Substitutions in a minibinder against a plant glutaredoxin

The target was a glutaredoxin domain-containing protein from a flowering plant (Mesangiospermae), possibly a single domain of the full protein.

Target sequence: MQIAQDLPSPIGTTAAGGAGKEPVARNMEAVFENVTHLVSGNAVVVFTLSGCCMCHVVKQLLFGLGVGPTIVELDRDASGRDIYALLLRLSGNRQPVVPAVFVGGKFLGGLETVMACHINGTLVPLLKDAGGLWL

The binder had 64 residues and started as: PEFFKESMKKEIKEIAEKYPQLKDILKTMLEAFEELLEDGEMSEEELYEQFLKALKKIIEIAES

Here is the predicted structure of the unmutated complex.
């Protein structure tokens, strides 16, 4: 059960509540705004899929550093497909799209970026600057 | 799952000897994959292949 501080359940469902003539571009604008709000309101956000081994590695790494990230499981989120498409664009259309890590409202990257930042010693300062999750 | 756990520990030990700066991230990765093996939701062979892929990426980062 992933109920914690994930995306509010209705984000995807409210995107369709308007005039009933919402083109794909307007749906993505609403998705972008909702994702921006989530990642700006939480120091660390990780977008994942159920059963993703590398997502588990990132979660364990952050937990070991004293960080409790907000986890969003895209396959269990009503807007998950649209969020996945957004994340794919942010990654430069490269697989894998998850895990996708945001720190302080900014896209940090996937597993490789998180590991590189940890190895070169920049990850902990980034996490601290994002707002004292363990302070 | 003991066979694959020991295989993963052996791989980690060999890499950590070559690249001591990777010890912490390798320990985290080992623990994460050991938990996934205990879950049993993915086949052990599949998990081991994913583990080796993650190791390869870590080595590439260390060599760059």

The site on the target was mostly helical. One stretch held C53, M54, H56, V57, Q60 and L61, with G51 in a nearby loop, and another held L111, E112, M115, A116, H118 and I119. The binder met it with helices 2 and 3 and the loop residue M42. All structures and outcomes were model predictions, and experiments might show something different. A script chose the substitutions, and each mutant was compared with its parent, the best design up to that point.

The first mutant, K57H, was predicted to bind worse. In helix 3 of the binder, K57 had rested against the target's E112, whereas histidine only grazed the target's L111. The shorter, stiffer and mostly neutral side chain was probably a poorer partner for the glutamate.

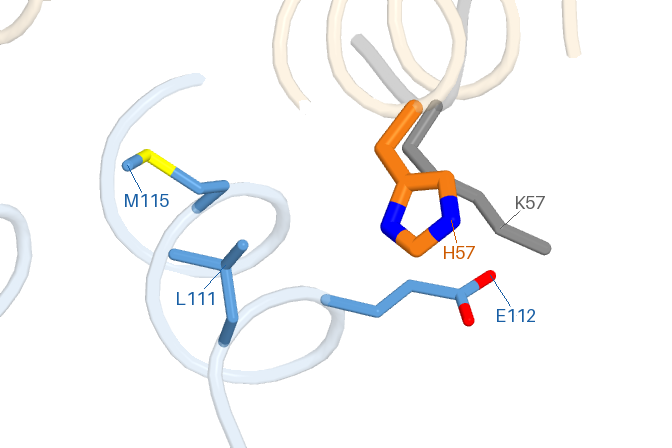
Binder K57H near the target's L111, E112 and M115, with the old side chain gray, the new one orange and target residues blue. Each close-up shows one of several predicted models, with close polar atoms joined by dashes; a bond that most other predictions lack is treated as absent in the text.

F33Q with K57L ranked far worse, and the complex could not be modelled reliably. The binder's F33, in helix 2, had covered the target's C53 and V57. The pair put a polar amide at that nonpolar patch and removed the positive charge beside the target's E112, and either change could have been responsible.

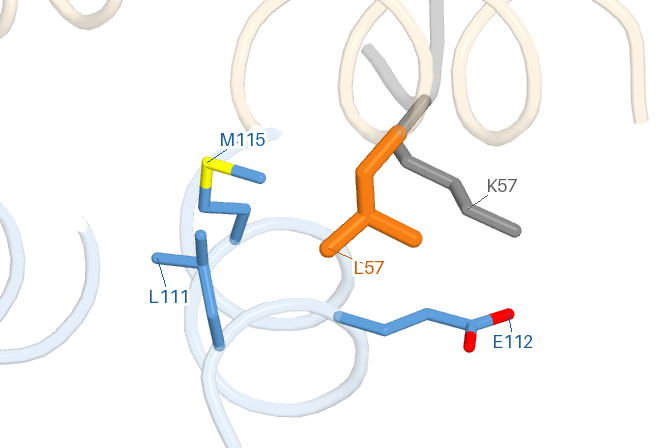
Binder K57L with the target's L111, E112 and M115.

L47A and I58G, both in helix 3, were together predicted to impair binding. Position 47 remained marginal to the interface, but I58 had leaned on the target's M115, and glycine only skimmed E112, A116 and I119. The binder shifted: its Q50 and F51 reached the target's M54, while its I25 left M115 and I119 for L61. Lost bulk and the tendency of glycine to loosen a helix may both have contributed.

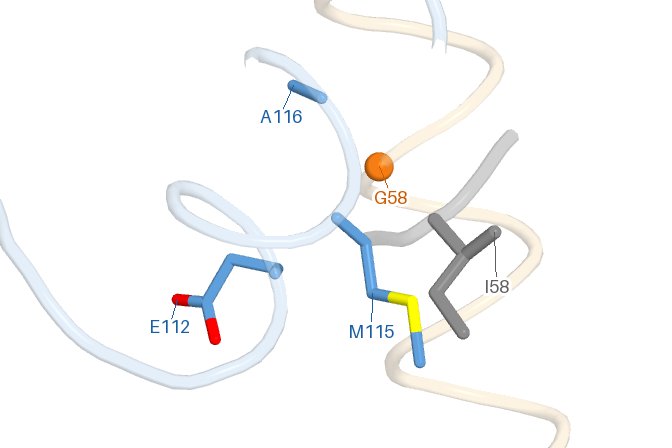
Binder I58G with the target's E112, M115 and A116, the old binder overlaid on the new pose.

Predicted affinity was far lower for I25H with E35D, both in helix 2. Like the isoleucine, H25 lay against the target's M115, H118 and I119, and it added a hydrogen bond to H118. The binder's E35 had hydrogen-bonded to the target's H56 and Q60, and aspartate kept only the bond to Q60. These contacts did not explain so large a drop, though partly burying a polar ring may have been costly.

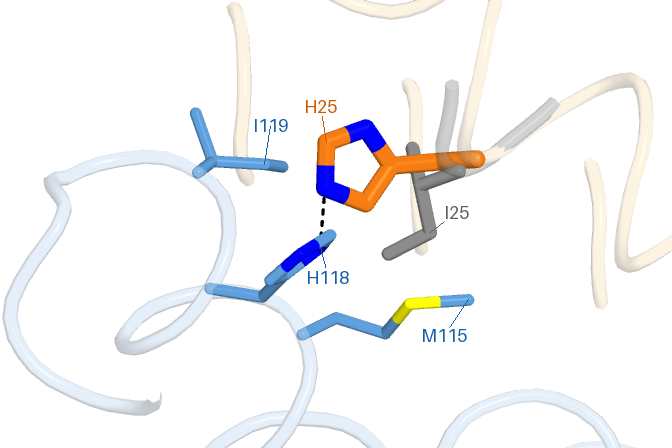
Binder I25H with the target's M115, H118 and I119.

F33W was predicted to improve binding and became the parent. The tryptophan gave up the phenylalanine's contacts with the target's C53 and V57 and made no lasting ones of its own. Instead, the binder's L47 settled against C53, and its F51 against C53 and M54, while its A32 lost the target's Q60 and its I61 lost M115. The benefit seemed indirect, perhaps from the larger ring rearranging the binder's helices.

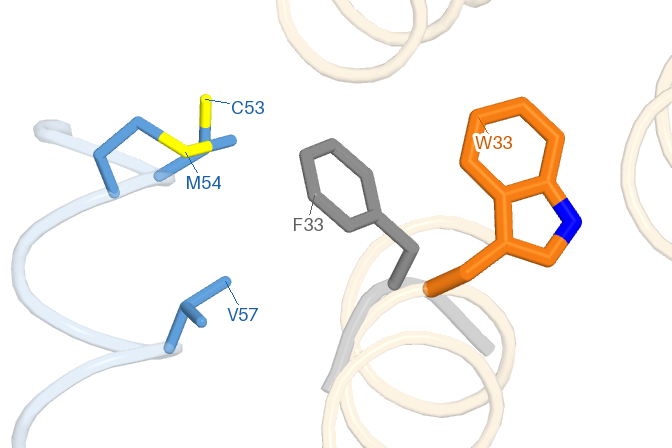
Binder F33W with the target's C53, M54 and V57.

On this parent, F51R ranked far worse and gave no dependable model of the complex. The binder's F51, in helix 3, had been covering the target's C53, M54 and V57. That nonpolar surface offered nothing to offset an arginine's charge, a likely reason for the loss.

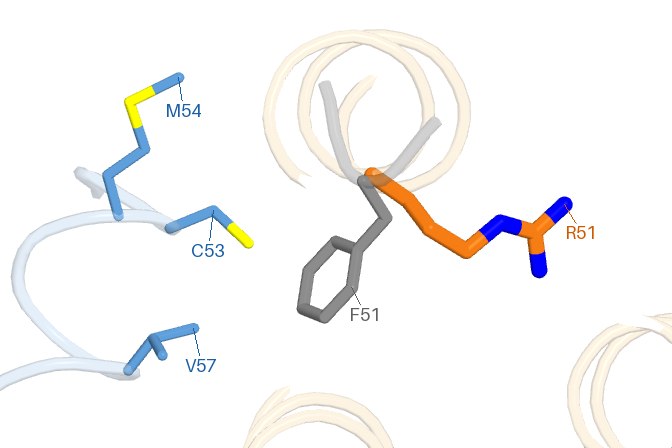
Binder F51R with the target's C53, M54 and V57.

E35D alone left predicted affinity about the same, and the parent was kept. The shorter acid still hydrogen-bonded to the target's Q60, and it rested against H56 where the glutamate had bonded to it. The bond to H56 thus appeared dispensable, which pointed toward I25H as the cause of the earlier drop, although the parents differed.

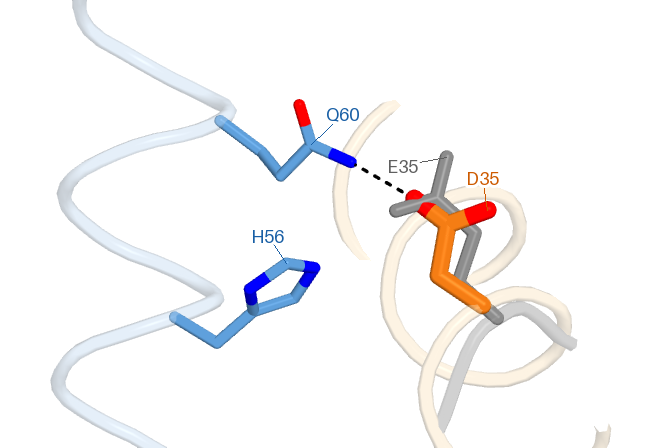
Binder E35D with the target's H56 and Q60.

W33F with K57M was predicted to bind better and was carried forward. The restored F33 returned to the target's C53 and V57, and the contact changes seen with tryptophan at binder positions 32, 47, 51 and 61 were reversed. M57 exchanged the lysine's salt bridge to the target's E112 for a fit across L111, E112 and M115. This mutant differed from the start only by K57M, so the methionine accounted for the advance over that design. Its flexible, nonpolar chain apparently gained more from this surface than lysine did from pairing charges.

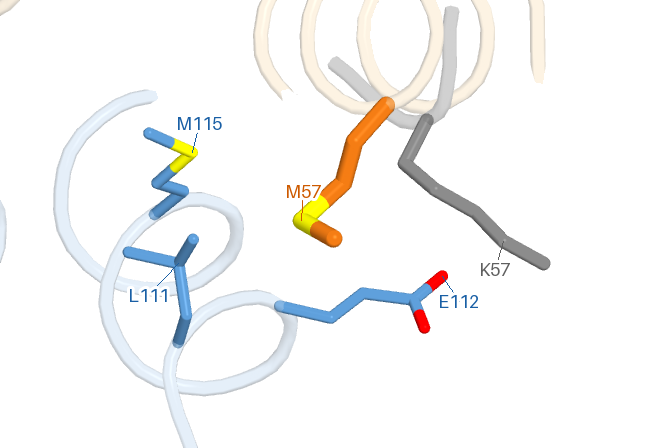
Binder K57M with the target's L111, E112 and M115.

I25F with I61V ranked worse. F25 kept the target's M115 but turned from H118 and I119 toward V57 and L61. In helix 3, the smaller V61 held the target's E112 and A116 but no longer reached M115 or I119. Both substitutions withdrew from I119, which may have outweighed the new contacts, including one between the binder's M29 and the target's V57.

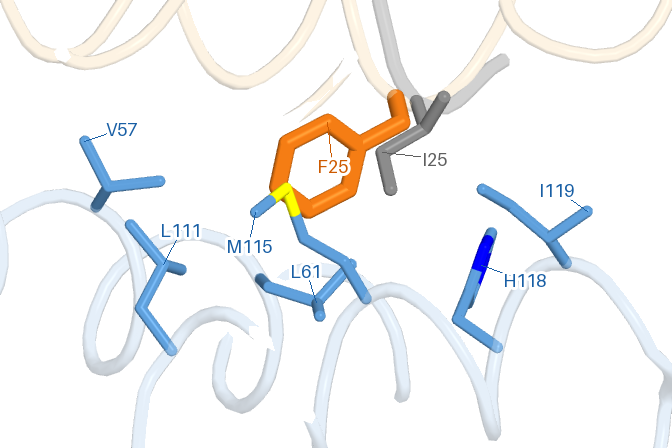
Binder I25F with the target's V57, L61, L111, M115, H118 and I119.

Combining L47W and M57H gave a far lower predicted affinity. W47 found no stable contact with the target. H57 hydrogen-bonded to the target's E112 but lost the methionine's hold on L111 and M115, and new contacts from the binder's Q21, M29 and A32 did not make up for the changes. Histidine again seemed a poor fit at 57, though the tryptophan may have shared the cost.

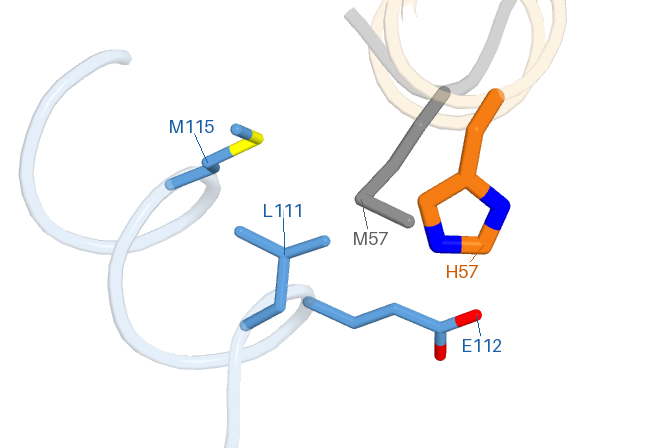
Binder M57H with the target's L111, E112 and M115.

E35N with Q50D was predicted to bind far worse. N35 lost the hydrogen bonds to the target's H56 and Q60 and only brushed those residues. In helix 3, Q50 had touched the target's C53, and D50 touched M54 as well. Placing a carboxylate against that largely nonpolar patch may have been costly, but its effect could not be separated from that of the asparagine.

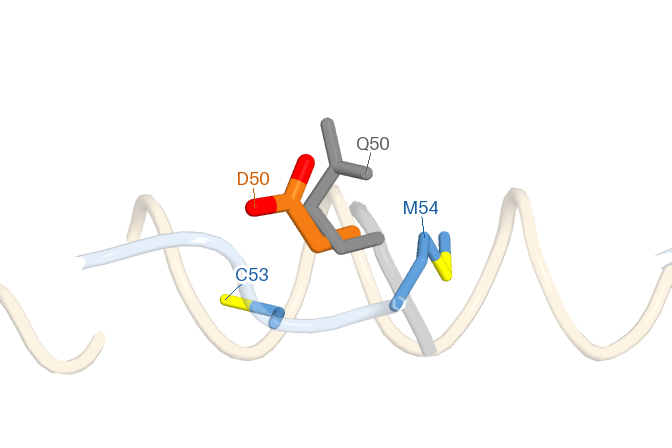
Binder Q50D with the target's C53 and M54.

M29V with I58A was predicted to improve binding, and this mutant became the parent. In helix 2, M29 had made only faint contact with the target's M115, and valine lightly touched V57 and M115. A58 retained just a trace of the isoleucine's contact with M115, and the binder's E60 came near the target's like-charged E112. The contacts did not explain the gain. Smaller side chains may have let the helices seat better, and alanine, unlike the glycine tried earlier, favors a helix.

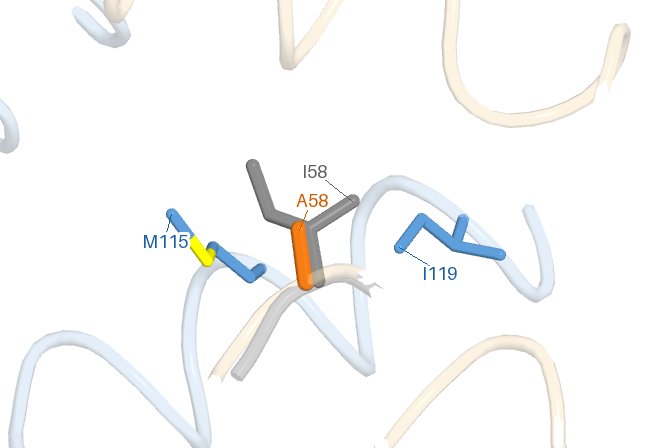
Binder I58A with the target's M115 and I119.

Tried on the new parent, E35D ranked about the same and was not adopted. Aspartate again kept the hydrogen bond to the target's Q60 and lost the one to H56, suggesting that either acid could serve here.

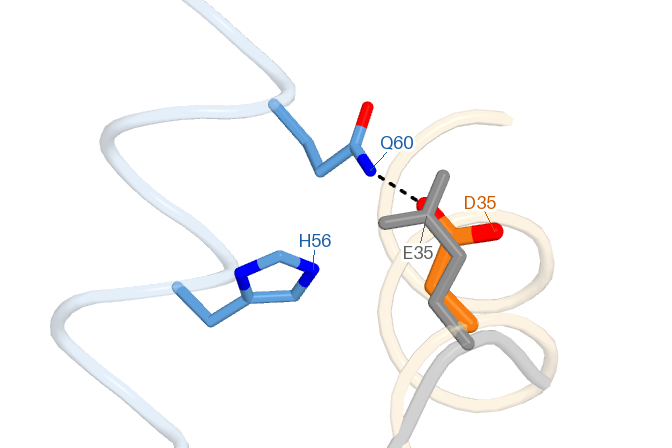
Binder E35D with the target's H56 and Q60.

For M57F with A58W, predicted binding was far worse, and no trustworthy pose emerged. M57 had spanned the target's L111, E112 and M115, with A58 just touching M115. Neighboring large, rigid rings probably crowded this part of the interface, although neither was tested alone.

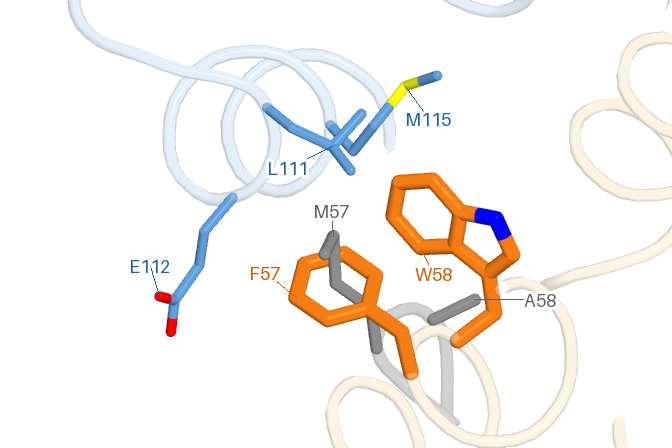
Binder M57F and A58W with the target's L111, E112 and M115.

E34K with E35D made little difference to predicted binding, so the parent stayed. Position 34 in helix 2 had no persistent target contact with either charge. D35 now only grazed the target's H56 and Q60, so even the bond to Q60 looked nonessential. In hindsight, this cast more suspicion on Q50D than on the bonds lost with E35N.

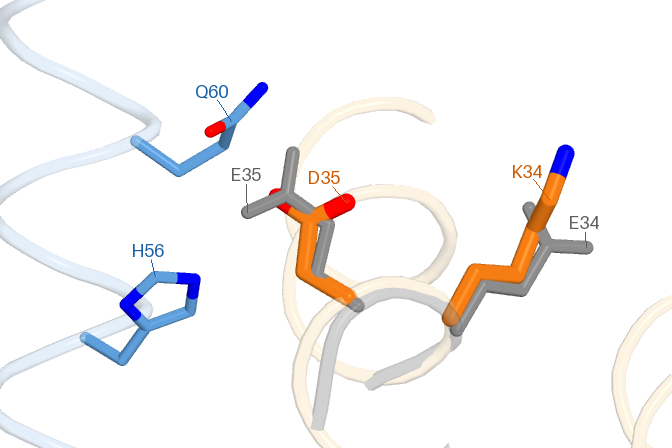
Binder E34K and E35D with the target's H56 and Q60.

M42F with A58M was predicted to impair binding. From the binder's loop, F42 kept the methionine's contact with the target's C53 and added G51, while M58 pressed more fully against M115. The binder's I25 gained the target's L61, but its F33 lost C53. The added bulk may have disturbed the fit at either position.

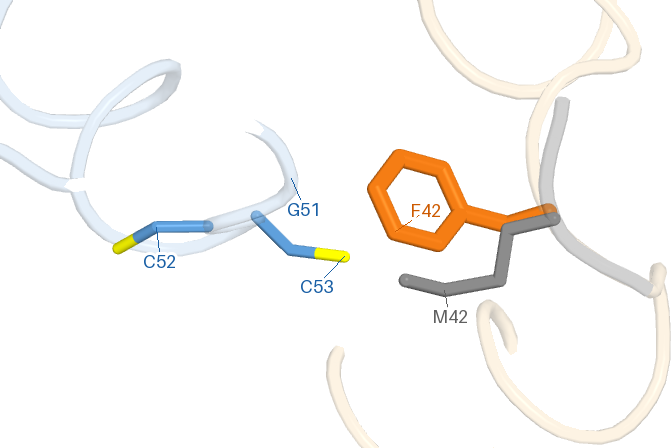
Binder M42F with the target's G51, C52 and C53.

D24A with I25E, in helix 2, left predicted affinity roughly unchanged and was not kept. Position 24 only skimmed the target's H118 before and after. E25 preserved the contacts with M115, H118 and I119 and hydrogen-bonded to H118, while the binder's M57 lost M115. A flexible glutamate could perhaps lay its carbons along this surface and leave its charge exposed, which might explain why it fared better than the ringed residues at 25.

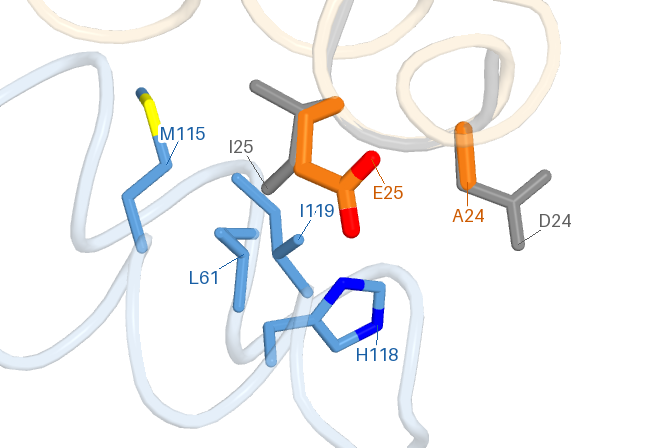
Binder D24A and I25E with the target's L61, M115, H118 and I119.

The best design overall carried M29V, K57M and I58A. It ranked far better than the start, and its interface was predicted with confidence.

Final sequence: PEFFKESMKKEIKEIAEKYPQLKDILKTVLEAFEELLEDGEMSEEELYEQFLKALKMAIEIAES

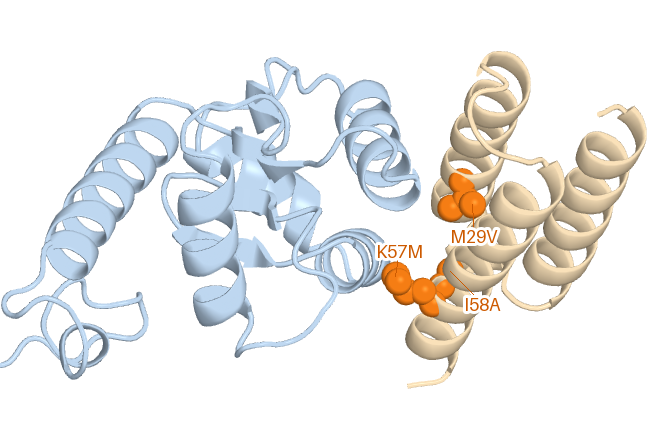
The whole final complex, with the target pale blue, the binder pale orange and the side chains that differ from the start as orange spheres.

The predictions favored mainly nonpolar cover for both stretches of the site. The clearest preference was for flexible methionine at binder position 57, across the target's L111, E112 and M115. Binder L22, I25 and I61 covered the target's I119 and its neighbors, with glutamate tolerated at 25 alongside D24A. Small residues, valine at 29 and alanine at 58, were favored as a pair.

On the other stretch, binder F33, L36, M42, Q50 and A54 covered the target's C53, M54 and V57, while T28 and A32 lay toward Q60. Position 33 accepted either phenylalanine or tryptophan, and position 35 either acid beside the target's H56 and Q60.

The predictions argued against arginine at binder position 51 and histidine at 57. On weaker evidence from paired substitutions, they also disfavored rings at 25, glutamine at 33, aspartate at 50, leucine or phenylalanine at 57, and glycine, methionine or tryptophan at 58. Overall, a close fit on the target's nonpolar patches appeared to matter more to predicted binding than extra hydrogen bonds.